The target is a helix-turn-helix protein from Pseudomonadota.

Target sequence: MTSKWSLVKTGETPSRQFNGHAINEGMTTQNRPFAEIAYRIKWHRSLMGLDQKTYAAKAGITRSSLNNWESGDYRLSLDGGLALRRTFGLSLDFMYEGIDDALPMSLRQAWRESPDERHSK

Starting nanobody, numbered sequentially rather than by an antibody scheme: QVQLQESGGGLVQPGSSLRLSCAASGFTFSRRHMHWVRQAPGKGPEWVSIITRNGSFTNYATSVKGRFSISRDNPSKTLYLQMNSLRPEDSAVYYCARRDIPSDKGDDGFIGFDYRGQGTQVTVSS

Here is the predicted structure of the unmutated complex.
């Protein structure tokens, strides 16, 4: 398994909101109606340490479908959601609605301790 | 400023163990999930392991699962990688890395890191 990465900056003030988006260029979801679903799928994929190609292959879905769902522009399909549930244990309630009660305990704990810093300063 | 400094690498024989350390400063270490990534000569970076900010979840690349153990000590702002049963294919520069905050926007399908250290060399001679 491989990932691509880079040192973003040396010597920069360590601020999530500065690097990310303290000004709300993407704060609304009007042009990304499924952004929260996308976020939860991307959260899990990054927790697993997998690029899209490997993640999609493990779940038996296409990389292009995964990329579409991770864009937030397209709703996760039922077949895709069932594939992710079967492969990784992600509950449908979690993926579609953000309800973590049916996640396996280790994933639920990881989700609850993961700050959603998309909106923090 | 964010700084990450790896140490503990060396030249060892196959089957040996090493413990890598990463000293962190310039950010709230206990609020961030942390990773190890390695890069062998002539190859792209390879993700090795993650630990969540309070240690409740860890995961490993399949190539190292069962041999490597990630841990952290939040009071001392230190990340660790215990590497057992080392093999020649584990030879690489090892980096600790802090993940960029996941975005709800599209990306190129790769795992993003905003900072890494300068790395520590691990060489396992055949």
């Amino acid at each position: 398994m491989t990932s691509k990465w880079s040192l973003v900056k040396t010597g920069e003030t360590p601020s999530r909101q500065f690097n990310g988006h303290a000004i709300n260029e993407g704060m609304t979801t009007q042009n990304r109606p499924f952004a929260e679903i996308a976020y939860r799928i991307k959260w899990h994929r990054s927790l697993m340490g997998l690029d899209q190609k490997t993640y999609a292959a493990k779940a038996g879905i296409t990389r292009s479908s995964l990329n579409n769902w991770e864009s937030g522009d397209y709703r996760l399909s039922l077949d895709g959601g069932l594939a992710l549930r079967r492969t990784f244990g992600l509950s449908l309630d979690f993926m579609y609605e953000g309800i973590d009660d049916a996640l396996p305990m280790s994933l639920r704990q990881a989700w609850r301790e993961s700050p959603d810093e998309r909106h923090s300063k | 400023q964010v700084q990450l400094q790896e140490s503990g690498g060396g030249l060892v024989q196959p089957g040996s163990s090493l413990r890598l350390s990463c000293a962190a400063s310039g950010f709230t270490f206990s609020r961030r999930h942390m990773h190890w990534v390695r890069q062998a000569p002539g190859k792209g970076p390879e993700w090795v392991s993650i630990i969540t900010r309070n240690g409740s979840f860890t995961n490993y690349a399949t190539s190292v699962k069962g041999r490597f153990s990630i841990s952290r000590d939040n009071p001392s702002k230190t990340l660790y990688l215990q590497m057992n049963s080392l093999r020649p294919e584990d030879s690489a520069v090892y980096y600790c890395a802090r993940r960029d905050i996941p975005s709800d926007k599209g990306d190129d399908g790769f795992i993003g890191f905003d900072y890494r250290g300068q790395g520590t060399q691990v060489t396992v001679s055949s």

Every structure and effect here is a computer prediction, with nothing measured in a lab.

Problem: What does Arg53Ser, in the binder's CDR2, do to the starting design?

Solution: Computed binding goes down, and the start remains the running best. Arg53 hydrogen-bonds to the backbone of target Glu113 and rests against Glu113 and Pro115. Serine cannot be placed reliably, so the long side chain may provide support in this setting.

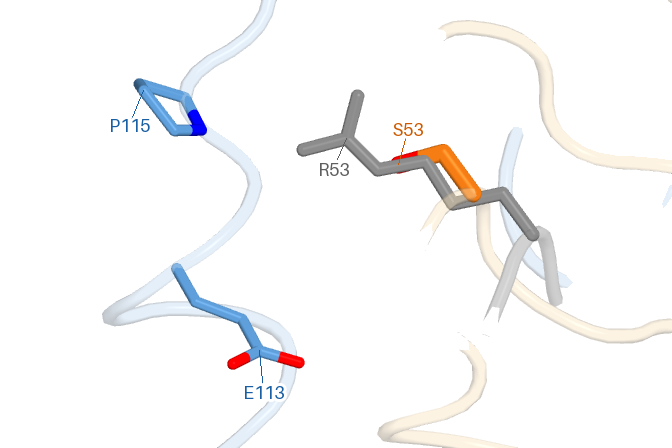
Arg53Ser, with the old side chain gray, the new one orange, and target Glu113 and Pro115 blue. Throughout, dashed lines are the polar contacts of just the one model drawn; the text counts only contacts that most of the models share.

Problem: How does Asp114Phe in CDR3 fare?

Solution: It lowers computed binding and is dropped. Asp114 only grazes target Val8 and Lys9, and the phenylalanine's position is uncertain, so the contacts leave the loss unexplained.

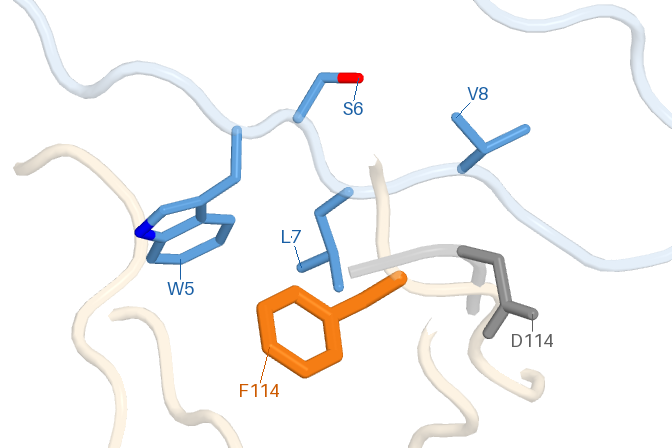
Asp114Phe beside target Trp5, Ser6, Leu7 and Val8.

Problem: What follows from Asn54Arg + Ile111Ala, in CDR2 and CDR3?

Solution: Computed binding goes up sharply, making this mutant the running best. Arg54 keeps a backbone hydrogen bond to target Glu113 but loses asparagine's side-chain bond, while Ala111 gives up contact with target Gly49. The binder shifts, its Asp104 forming a salt bridge with target Lys42 and its Asp107 meeting target Gln52. These gains may outweigh the losses, though neither replacement can be credited alone.

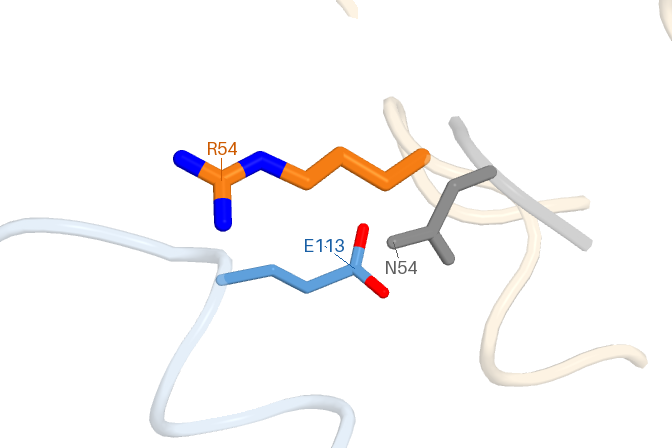
Asn54Arg beside target Glu113.

Problem: With that pair in place, what is the effect of Thr52Tyr in CDR2?

Solution: Computed binding falls steeply, so threonine stays. Its hydroxyl hydrogen-bonds to target Glu113, whereas tyrosine finds no dependable position. The ring is probably too large to put a hydroxyl in the same spot.

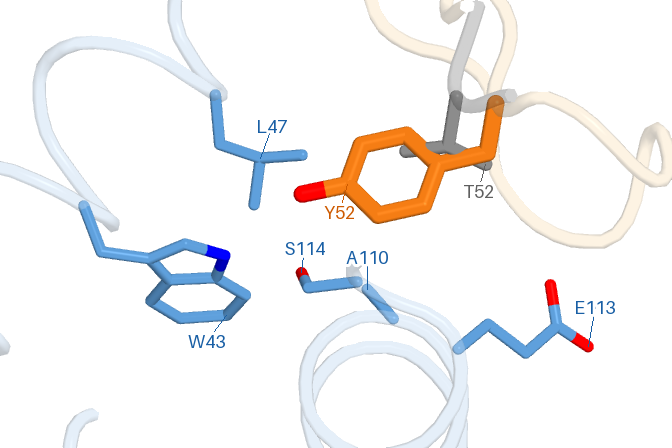
Thr52Tyr among target Trp43, Leu47, Ala110 and Glu113.

Problem: How about Arg53Tyr + Asn59Phe + Asp107Thr, spanning CDR2 and CDR3?

Solution: Computed binding goes far down, and the mutant is set aside. Before the change, Arg53 bonds to target Glu113, Asn59 brushes target Leu47 and Met48, and Asp107 pairs backbones with target Gln52 and forms a salt bridge with Arg63. None of the new residues is placed with certainty. Losing the charge pair may contribute, but the effects cannot be separated.

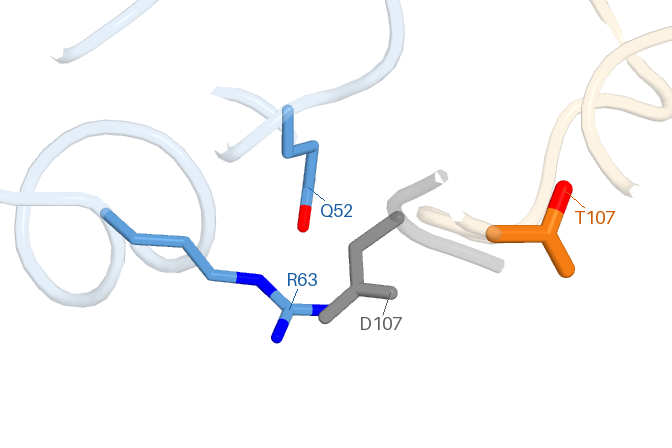
Asp107Thr beside target Gln52 and Arg63.

Problem: What does Arg53Trp do by itself in CDR2?

Solution: Computed binding goes down, leaving the running best unchanged. Tryptophan still bonds to the backbone of target Glu113 and lies against Pro115. However, the binder moves, breaking the bond from its Arg54 to target Glu113 and the salt bridge from its Asp104 to target Lys42. Fitting the bulky ring seems to cost contacts elsewhere.

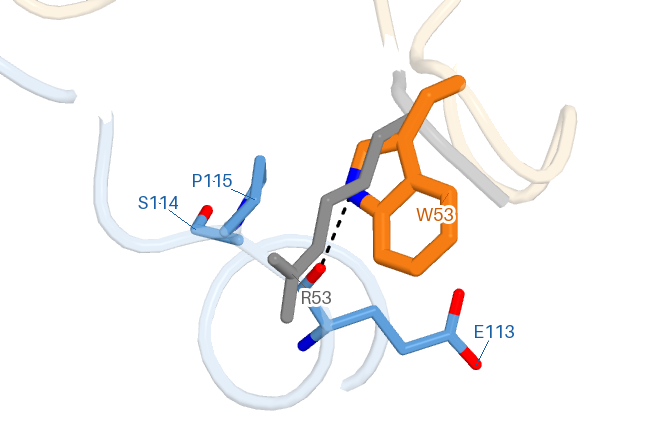
Arg53Trp near target Glu113, Ser114 and Pro115.

Problem: What does Arg53Ser do on the running best, which carries Arg54 and Ala111?

Solution: Here computed binding goes up, and serine is kept. It packs less than arginine but preserves the hydrogen bond to the backbone of target Glu113. The binder resettles, bringing its His33, Pro102 and Asp107 against target Ser114, Ser46 and Arg45, respectively. The same replacement hurts the starting design, so its value depends on the surrounding sequence.

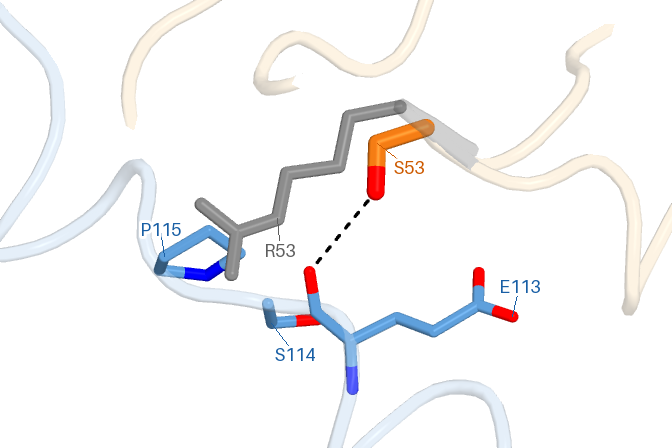
Arg53Ser near target Glu113, Ser114 and Pro115.

Problem: What comes of the charge reversal Asp108Arg in CDR3?

Solution: It sends computed binding down and is not retained. Aspartate hydrogen-bonds to target Ser3 and the backbone of Lys4, while arginine makes no lasting contact and the binder shifts. A short hydrogen-bond acceptor appears to suit this spot better than a long donor.

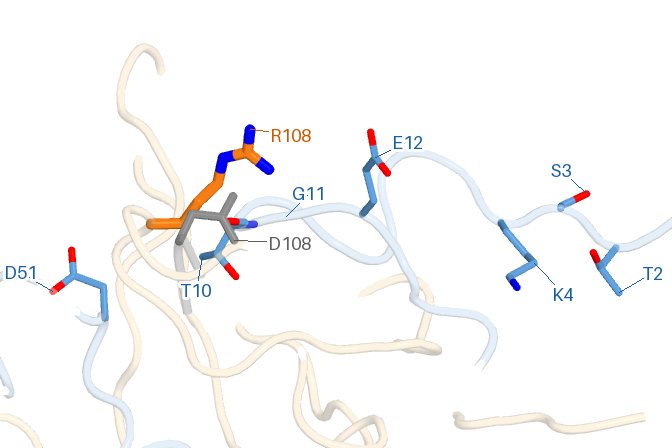
Asp108Arg near target Ser3, Lys4, Glu12 and Asp51.

Problem: How does the design respond to Ser56Gln + Ile101Asp, in CDR2 and CDR3?

Solution: A large drop in computed binding rules out this mutant. Ser56 hydrogen-bonds to target Glu113, and Ile101 nestles among target Tyr39, Lys42, Trp43 and Glu117. Neither successor has a clear placement. Aspartate plausibly fits poorly between aromatic rings and another acid, although glutamine may share the blame.

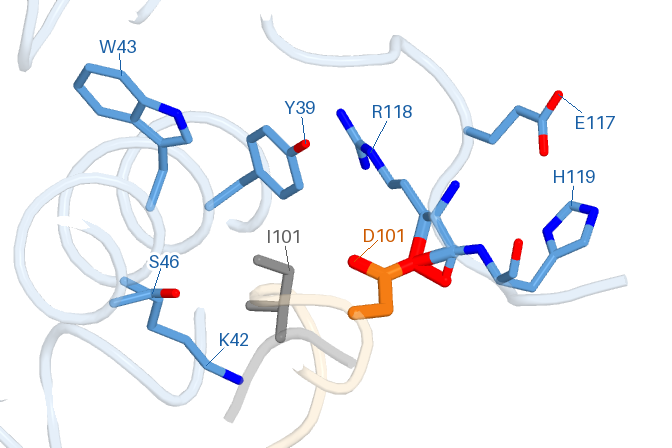
Ile101Asp among target Tyr39, Lys42, Trp43 and Glu117.

Problem: What happens with His33Tyr in CDR1?

Solution: Computed binding rises, and tyrosine joins the running best. Histidine touches and hydrogen-bonds to target Ser114. Tyrosine instead bonds to target Trp43 and leans on Leu47, suggesting that its longer reach lets it use both hydroxyl and ring against that helix.

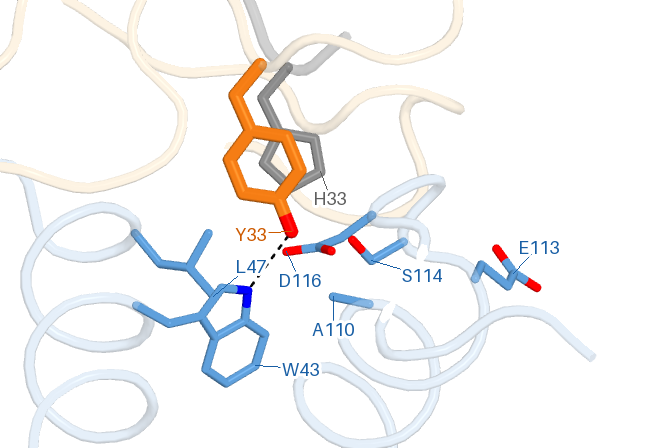
His33Tyr among target Trp43, Leu47, Ala110 and Ser114.

Problem: Where does Phe110His + Asp114Ala, both in CDR3, lead?

Solution: Computed binding goes down, and neither is kept. Phe110 lies against target Lys4 and Trp5, whereas histidine meets target Asp51 in a shifted complex. Alanine loses the backbone pairing that Asp114 now makes with target Lys9. Either change could loosen the hold on the target's N-terminal stretch.

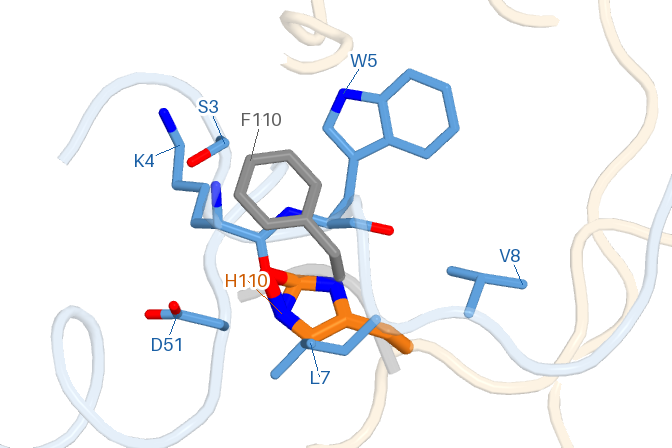
Phe110His near target Lys4, Trp5 and Asp51.

Problem: What about Asn59His + Asp114Gln, in CDR2 and CDR3?

Solution: This mutant lowers computed binding, so the running best stands. Histidine trades asparagine's hydrogen bond to the backbone of target Leu47 for contact with Met48, and glutamine loses the backbone pairing with target Lys9. New polar contacts with target Arg45 and Ser46 apparently fail to compensate.

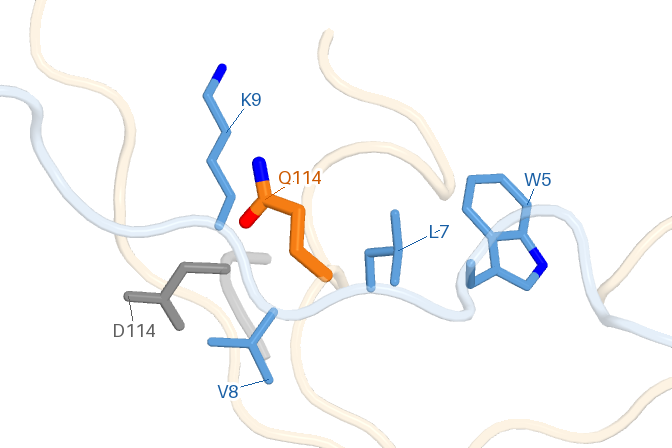
Asp114Gln beside target Trp5, Val8 and Lys9.

Problem: How does the single CDR2 replacement Asn59Leu perform?

Solution: Computed binding goes down sharply, and asparagine stays. Leucine is similar in size and touches target Met48, but its side chain cannot hydrogen-bond to the backbone of target Leu47. Nearby, binder Phe57 loses contact with Met48. The polar amide therefore seems more useful here than added hydrophobic surface.

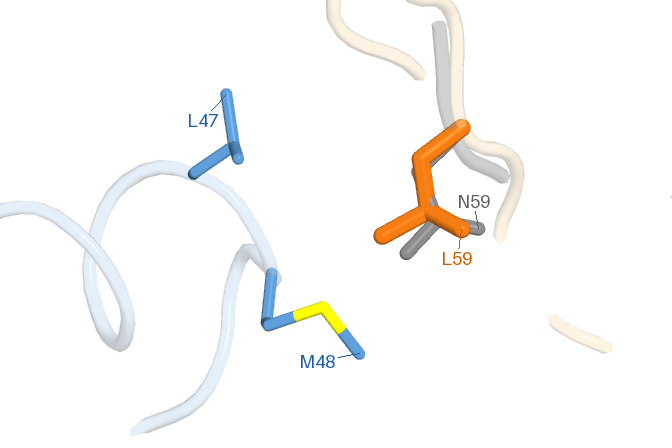
Asn59Leu beside target Leu47 and Met48.

Problem: What results from Arg99Ser + Pro102Gly + Asp104Leu, all in CDR3?

Solution: Computed binding goes up, and all three are carried forward. Position 99 makes little contact either way, and glycine gives up proline's packing against target Lys42 and Ser46. Where Asp104 touches target Ser71, leucine lies along target Lys42 and Arg45, with its backbone bonding to Lys42. As the binder shifts, the backbones of its Gly55 and Ser56 gain bonds to target Glu113. A more flexible loop may let leucine reach the hydrocarbon stems of those basic residues, but no replacement is tested alone.

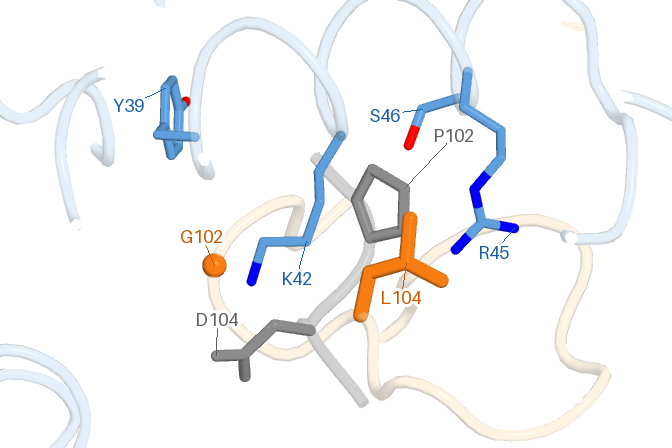
Asp104Leu and Pro102Gly near target Tyr39, Lys42, Arg45 and Ser46, with the old binder overlaid on the new pose.

Problem: What does Tyr33Trp + Asp108Glu, in CDR1 and CDR3, do?

Solution: Computed binding declines, and the pair is discarded. Tryptophan packs broadly but exchanges tyrosine's hydrogen bonds to target Trp43 and the Ala110 backbone for one to the Glu113 backbone. Glutamate gains a salt bridge with target Lys4, whereas Asp108 by now hardly reaches the target. Binder Gly55 and Ser56 lose their backbone bonds to Glu113, perhaps because the larger ring disturbs CDR2.

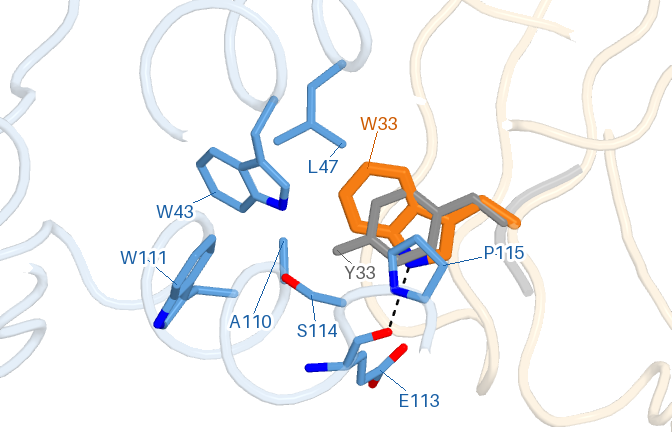
Tyr33Trp among target Trp43, Leu47, Ala110, Glu113 and Pro115.

The best design overall carries His33Tyr + Arg53Ser + Asn54Arg + Arg99Ser + Pro102Gly + Asp104Leu + Ile111Ala. Its interface is confidently modelled, and its computed binding is far above the start's.

Final sequence: QVQLQESGGGLVQPGSSLRLSCAASGFTFSRRYMHWVRQAPGKGPEWVSIITSRGSFTNYATSVKGRFSISRDNPSKTLYLQMNSLRPEDSAVYYCARSDIGSLKGDDGFAGFDYRGQGTQVTVSS

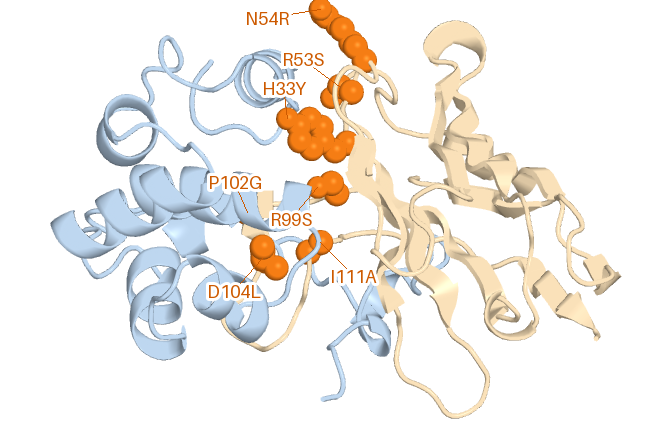
The final complex, with the target pale blue, the binder pale orange, and side chains that differ from the start as orange spheres.

The predictions favor a binder whose residues 52 to 56 surround target Glu113 with hydrogen bonds, using small hydroxyl side chains at 52, 56 and, once Arg54 and Ala111 are present, 53. Along the target helix from Tyr39 to Met48, they favor hydrophobic Phe57, Ile101 and Leu104, together with hydrogen bonds from Tyr33 and Asn59. Leu104 is supported only in company with Ser99 and Gly102. Binder Val37, Pro45, Tyr95 and Phe113, never varied here, supply nonpolar surface for target Trp5, while binder Asp114 pairs backbones with target Lys9.

The same predictions argue against aromatic rings at binder positions 52 and 53, leucine at 59, arginine at 108 and replacing Asp114. Less directly, they disfavor an acid at 101 and tryptophan at 33.